The target was a DUF4926 domain-containing protein from Eikenella.

Target sequence: MREYRLLDVVRLKRDWREHGLRAGSIGTVVDVYGRDAYEVEFANQRGETLALLVLHAPRDFEQYETA

Starting minibinder, the first parent sequence: QIRLRFRWEGMSPEEALRFDKEQLLRNLAGRISPEQRESVERIMERMIRRVAEDPEVDESILTEEDLEGLDELVRFPLLASRARALRFVEAARQ

Backbone model:
């Protein structure tokens, strides 16, 4: 029962080959859909959108924790 | 249970950024330094002002200088918020 909010920072738990993303890629929640579904934006260091994906918690991503 | 969020259709870039600012500050309450919080407030208000004043804004509303020294919990949402705002700007031009 993990709930994510708009603009939460998350990390992919597995590769997402469709868009060349690796496990560990950092994204930001940009919309919340139904049960456990979230729209997550991944960007490069220049801030350009690499992918905008609908992902499912907890299967596809986890909360990003700073060290 | 997570609820479906209200659709953003028809929201102005300014409205989107104000919503983002409030949500981000709520998410980060107690998790970032007062300095980082002040940076979020200053940067978001400037972005809001820029989109309210000029329909032709671009990526420069958030710069690498703005992001320097910011915690990743702040940097990534700011980038995402800029991207969202620019998408609303583009939609408004249609």
């Amino acid at each position: 029962m993990r709930e994510y909010r708009l603009l939460d920072v998350v990390r992919l738990k597995r590769d997402w080959r469709e868009h060349g993303l690796r496990a560990g890629s950092i994204g930001t929640v940009v919309d919340v859909y139904g049960r456990d579904a979230y729209e997550v934006e991944f960007a490069n260091q220049r801030g350009e959108t690499l992918a905008l994906l609908v992902l499912h918690a907890p299967r596809d991503f986890e909360q990003y924790e700073t060290a | 249970q997570i609820r479906l969020r209200f659709r953003w259709e028809g929201m102005s870039p300014e409205e989107a950024l104000r919503f983002d600012k409030e949500q981000l500050l709520r998410n980060l309450a107690g998790r970032i330094s007062p300095e980082q919080r002040e940076s979020v407030e200053r940067i978001m208000e400037r972005m809001i002002r820029r989109v309210a004043e000029d329909p032709e804004v671009d990526e420069s509303i958030l710069t690498e200088e703005d992001l320097e020294g910011l915690d990743e919990l702040v940097r990534f949402p700011l980038l995402a918020s800029r991207a969202r705002a620019l998408r609303f700007v583009e939609a408004a031009r249609q």

All structures and outcomes here are computed predictions, and none was confirmed by experiment.

## Design 1

Gln1Asp/Arg31Lys/Pro77Asn changed two binder loop residues and a helix 4 proline that rested on target Leu7 and Val9. Gln1 had no steady contact, and Arg31 grazed target Gln63. The design was a far poorer predicted binder, with no reliable placement on the target. Putting a polar amide against hydrophobic residues may have hurt, although that mutation was not isolated.

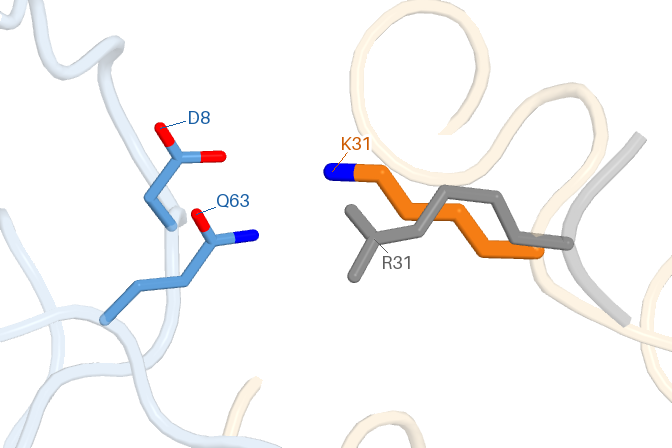
Arg31Lys overlaid on the parent pose near target Asp8 and Gln63, with the old side chain gray, the new one orange and target residues blue. Throughout, dashed lines are the polar contacts of just the one model drawn; only those that persist from model to model count as bonds in the text.

## Design 2

Gln1Trp/Gln23Asp/Arg31His altered the same loop positions along with Gln23, which lay against target Leu6 from helix 2. A poorer predicted binder resulted. Asp23 only brushed target Leu6 and Leu7, and binder Phe19 and Leu24 lost their hold on them. A short, charged side chain probably suited these leucines badly.

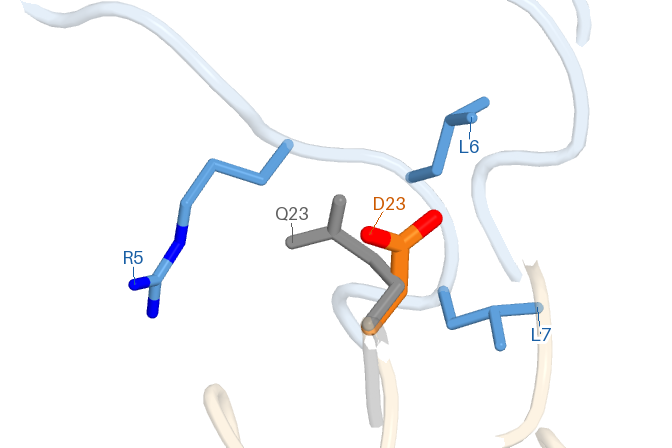
Gln23Asp beside target Arg5, Leu6 and Leu7.

## Design 3

Ile2Gln/Leu4Phe/Gln23Tyr revisited position 23 and changed helix 1, where Leu4 leaned on target Tyr33 and Ile2 skimmed it. This made a poorer predicted binder. Tyr23 still met target Leu6, but Phe4 hardly reached Tyr33 and Gln2 had no steady partner, suggesting that larger rings did not improve the fit.

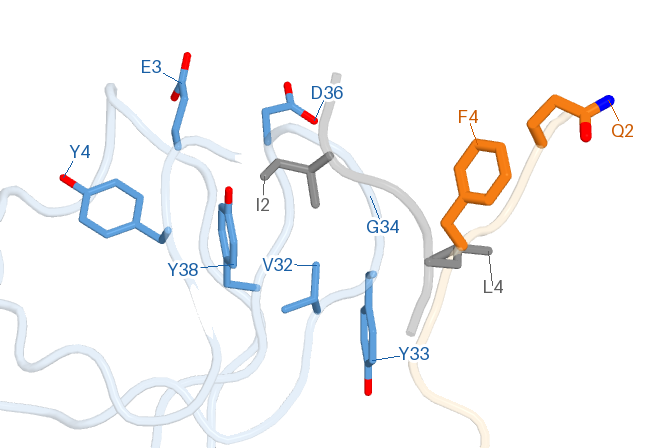
Leu4Phe and Ile2Gln near target Val32, Tyr33 and Gly34.

## Design 4

Asp71Glu lengthened a binder loop residue that lightly touched target Thr66. It gave a far poorer predicted binder with no dependable pose. So faint a contact did not explain the loss.

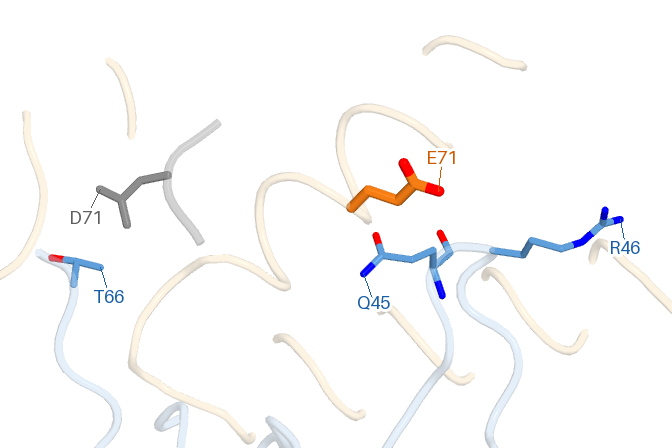
Asp71Glu overlaid on the parent pose near target Gln45, Arg46 and Thr66.

## Design 5

Asp20Glu/Leu24Glu/Leu73Phe replaced two helix 2 residues lying on target Leu7 and a helix 4 leucine contacting target Val9 and Thr66. The predicted binder was much poorer, and its position uncertain. Added charge beside Leu7 or crowding at Val9 could have been responsible.

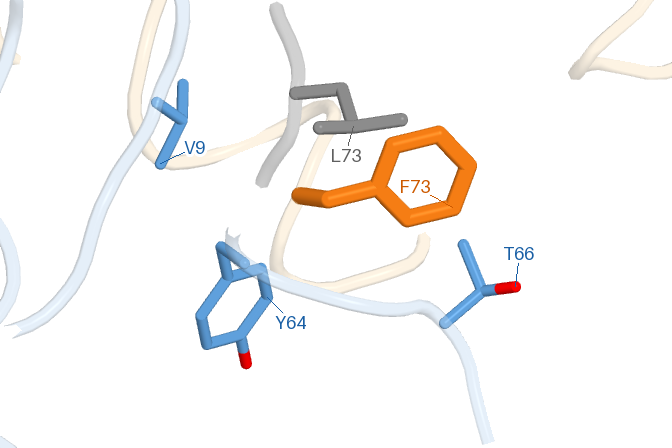
Leu73Phe with target Val9, Tyr64 and Thr66.

## Design 6

Ala83Gln extended a helix 4 residue that scarcely reached target Glu41. The design was a better predicted binder and became the parent sequence. Gln83 settled against Glu41, while binder Arg82 gained a hydrogen bond to the backbone of target Arg46. Glutamine likely bridged a gap with a side chain polar enough to sit beside a carboxylate.

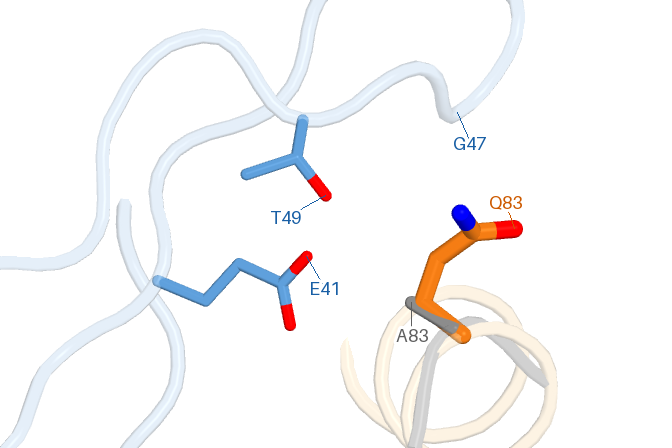
Ala83Gln with target Glu41, Gly47 and Thr49.

## Design 7

Asp71Leu/Glu72Lys/Arg82Glu removed the loop charge near target Thr66 and reversed two charges on helix 4. Glu72 had hydrogen-bonded to target Tyr64, and Arg82 to the backbone of target Arg46. The result was a far poorer predicted binder that could not be placed reliably. Glutamate cannot donate arginine's hydrogen bond, but any of the mutations might have caused the loss.

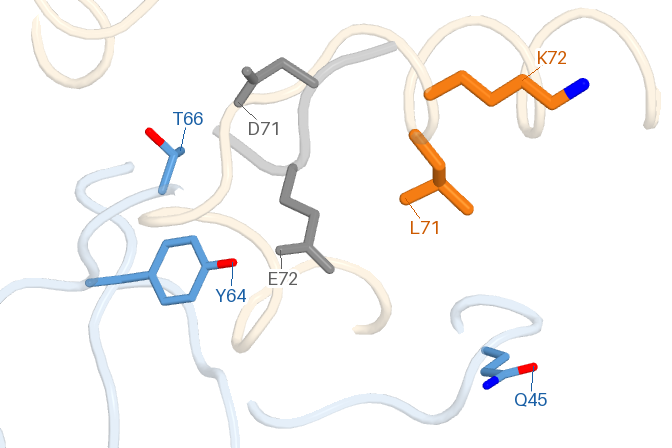
Glu72Lys and Asp71Leu overlaid on the parent pose near target Gln45, Tyr64 and Thr66.

## Design 8

Gln1Trp/Trp8Tyr/Arg84Val changed the lightly engaged first residue and two hydrogen-bonding ones. Trp8 on helix 1 had bonded to target Asp31, and Arg84 on helix 4 to the backbone of target Val30. This was a poorer predicted binder. Tyr8 merely grazed target Leu6, and Trp1 and Val84 held no steady contact. The smaller residues at 8 and 84 probably fell short of the former partners.

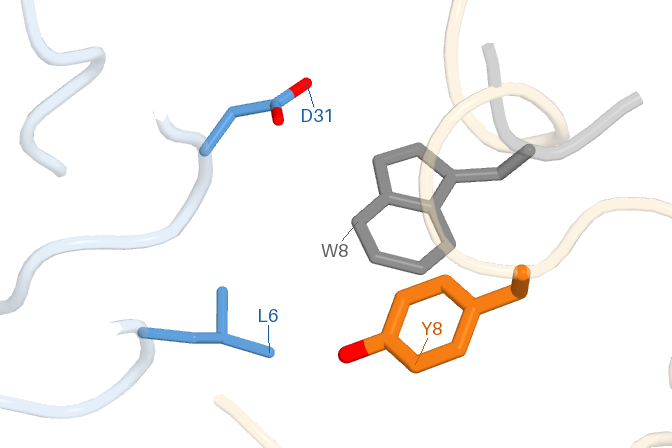
Trp8Tyr with target Leu6 and Asp31.

## Design 9

Gln23Asn/Glu72Met/Arg84Ile shortened a neighbor of target Leu6 and replaced the residues hydrogen-bonded to target Tyr64 and Val30. A much poorer predicted binder followed, without a trustworthy pose. Methionine and isoleucine presumably could not replace those polar interactions.

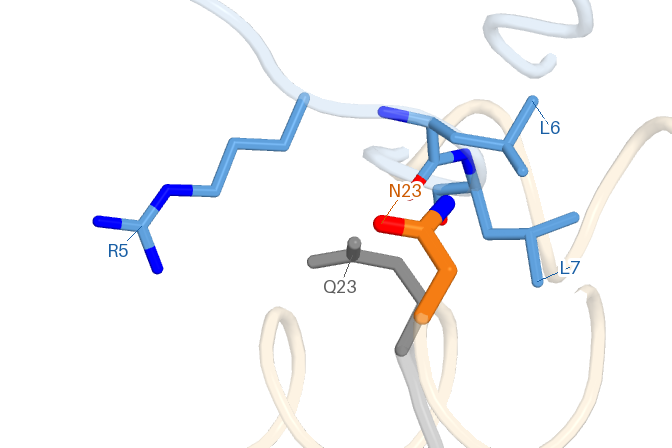
Gln23Asn overlaid on the parent pose near target Arg5, Leu6 and Leu7.

## Design 10

Phe76His swapped the helix 4 ring nestled against target Val9 and Ile26. The predicted binder was far poorer. Its pose shifted, His76 only brushed target Gln45, and binder Leu4 and Trp8 let go of target Tyr33 and Asp31. The hydrophobic patch apparently needed a larger, less polar ring than histidine's.

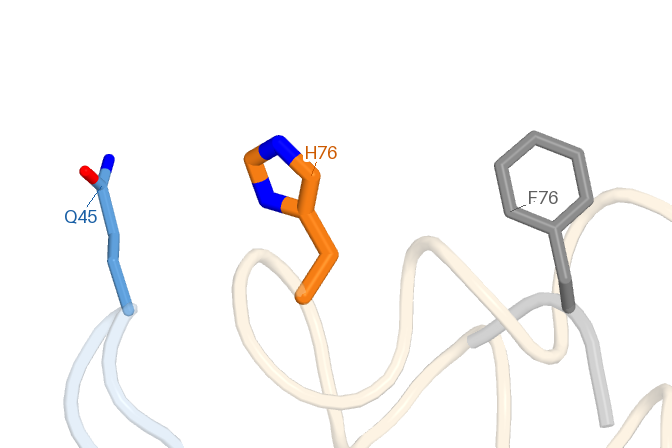
Phe76His near target Gln45, with the parent binder overlaid on the new pose.

## Design 11

Ser81Leu enlarged a helix 4 residue in glancing contact with target Leu7. It produced a far poorer predicted binder. Leu81 did press against Leu7, but binder Leu4 and Trp8 lost their contacts with target Tyr33 and Asp31. Extra bulk may have improved local packing at the expense of the overall fit.

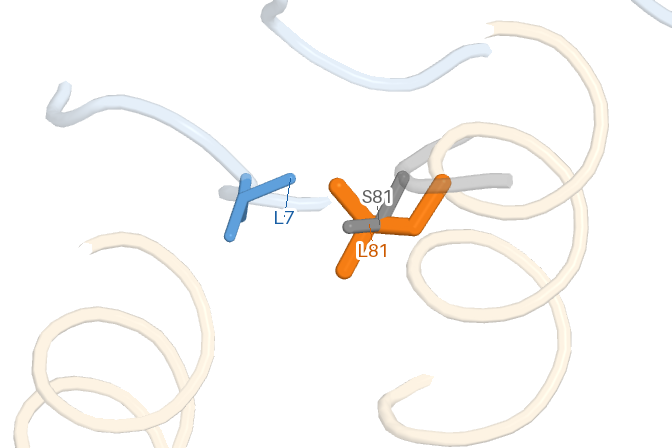
Ser81Leu beside target Leu7.

## Design 12

Gln1Asp/Gln23Val/Arg31Lys changed the glutamine on target Leu6 and two loop residues, Gln1 skimming target Tyr33 and Val54 and Arg31 skimming target Gln63 and Tyr64. The design was a poorer predicted binder. Val23 reached both target Leu6 and Leu7, yet binder Leu24 lost Leu7 and binder Phe76 lost target Val9. Such losses seemed to outweigh the local gain.

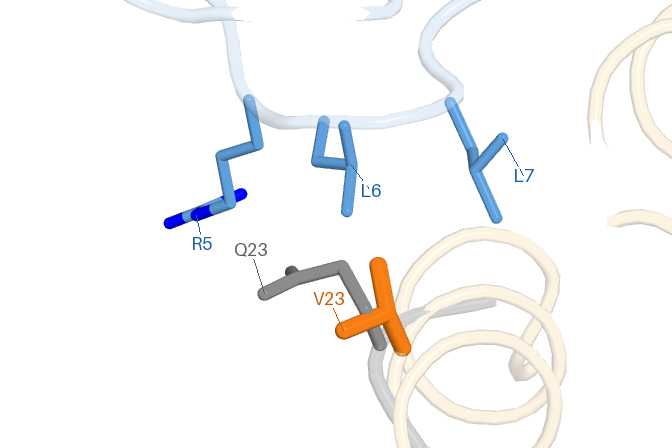
Gln23Val with target Arg5, Leu6 and Leu7.

## Design 13

Ile2His/Asp20Leu/Leu79Trp replaced residues that respectively grazed target Tyr33, lay on target Leu7 and met target Gly47. This better predicted binder became the parent sequence. From helix 4, Trp79 spread across the target's Gln45, Arg46 and Gly47 loop, while Leu20 stayed on Leu7 and His2 had no steady partner. The broad indole and the leucine pairing plausibly helped, though their effects could not be separated.

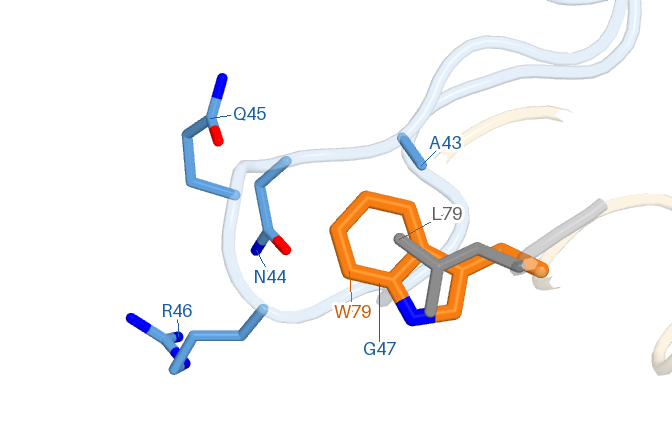
Leu79Trp beside target Ala43 through Gly47.

## Design 14

Phe6Glu/Arg26Glu/Phe76His altered a helix 1 ring on target Leu6, an unengaged helix 2 arginine, and the ring now touching target Val9, Ile26 and Ala43. The outcome was a far poorer predicted binder. In its shifted pose, Glu6 and His76 lacked steady contacts and Glu26 just reached target Arg5. Phe76His, already harmful alone, probably contributed.

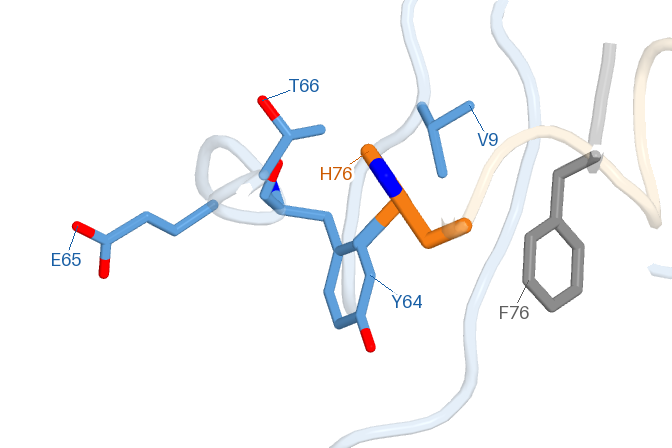
Phe76His with target Val9, Tyr64 and Thr66, the parent binder overlaid on the new pose.

## Design 15

Phe6Val/Trp79Asn/Ser81Val replaced the rings on target Leu6 and the target's Gly47 loop, plus the serine near target Leu7. It yielded a poorer predicted binder. Val6 lost contact and Asn79 kept only Gly47. Val81 met Leu7, but binder Pro77 no longer did. Reduced aromatic coverage and crowding at 81 were both possible causes.

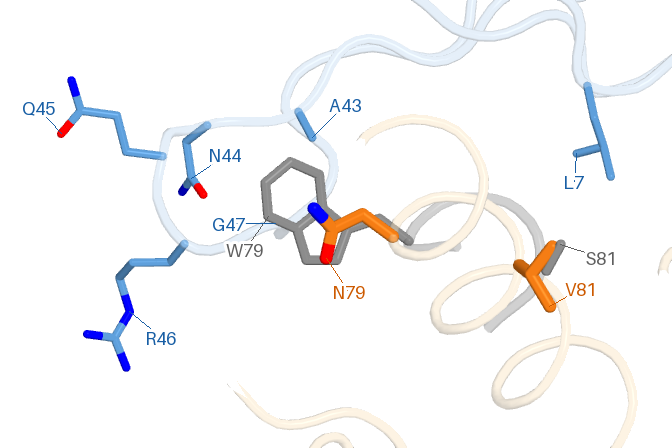
Trp79Asn and Ser81Val with target Leu7 and Ala43 through Gly47.

## Design 16

Gln1Ser/Arg26Glu/Arg84Gln changed two residues without steady contacts, and Arg84, which bonded to the target's Val30 backbone and formed a salt bridge with target Glu39. The design was a better predicted binder and was kept as the parent sequence. Glu26 formed a salt bridge with target Arg5, Gln84 rested on Val30, and Ser1 brushed target Tyr33. Binder Arg7 also paired with target Asp31. Offering Arg5 an opposite charge likely helped, although no design isolated this.

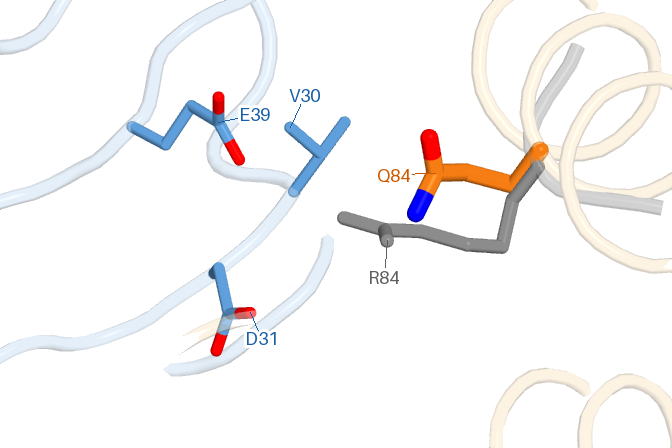
Arg84Gln with target Val30, Asp31 and Glu39.

## Design 17

Phe76His replaced the new parent sequence's ring against target Val9, Ile26 and Ala43. The predicted binder was far poorer and had no reliable pose. The gains elsewhere apparently could not offset a polar ring on this hydrophobic patch.

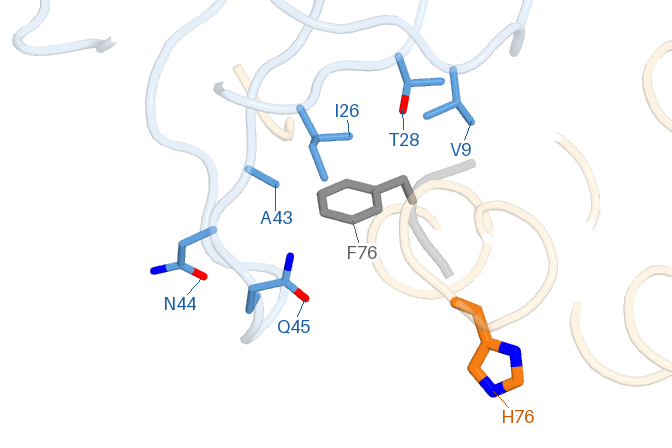
Phe76His overlaid on the parent pose near target Val9, Ile26, Thr28 and Ala43.

## What the predictions favored

Design 16 was the best overall and a far better predicted binder than the start. It carried Gln1Ser/Ile2His/Asp20Leu/Arg26Glu/Leu79Trp/Ala83Gln/Arg84Gln.

Final sequence: SHRLRFRWEGMSPEEALRFLKEQLLENLAGRISPEQRESVERIMERMIRRVAEDPEVDESILTEEDLEGLDELVRFPLWASRQQALRFVEAARQ

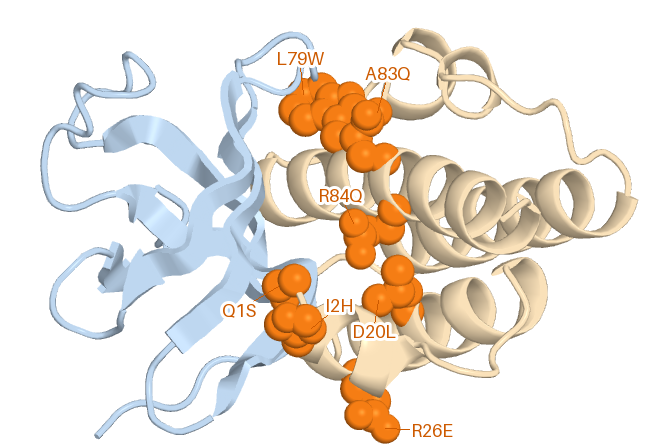
The final complex, with the target pale blue, the binder pale orange and side chains that differ from the start as orange spheres.

The predictions favored a hydrophobic center, with binder Phe76 on target Val9, Ile26 and Ala43, supported by binder Leu73 and Pro77. Binder Phe19, Leu20 and Leu24 covered target Leu6 and Leu7. Around them, binder Arg7 and Trp8 bonded to target Asp31, and binder Asn27, Glu72 and Arg87 to target Asp8, Tyr64 and Glu41, respectively.

Single mutations gave the clearest preferences in the binder: phenylalanine over histidine at 76, glutamine over alanine at 83, serine over leucine at 81, and aspartate over glutamate at 71. Combined mutations more tentatively favored a hydrophobic residue at 20, an acid at 26, a broad aromatic at 79, and glutamine at 23 and 84. The predictions argued against adding polarity to the hydrophobic center, adding bulk at 81, and trading hydrogen-bonding residues at 72 and 84 for nonpolar ones.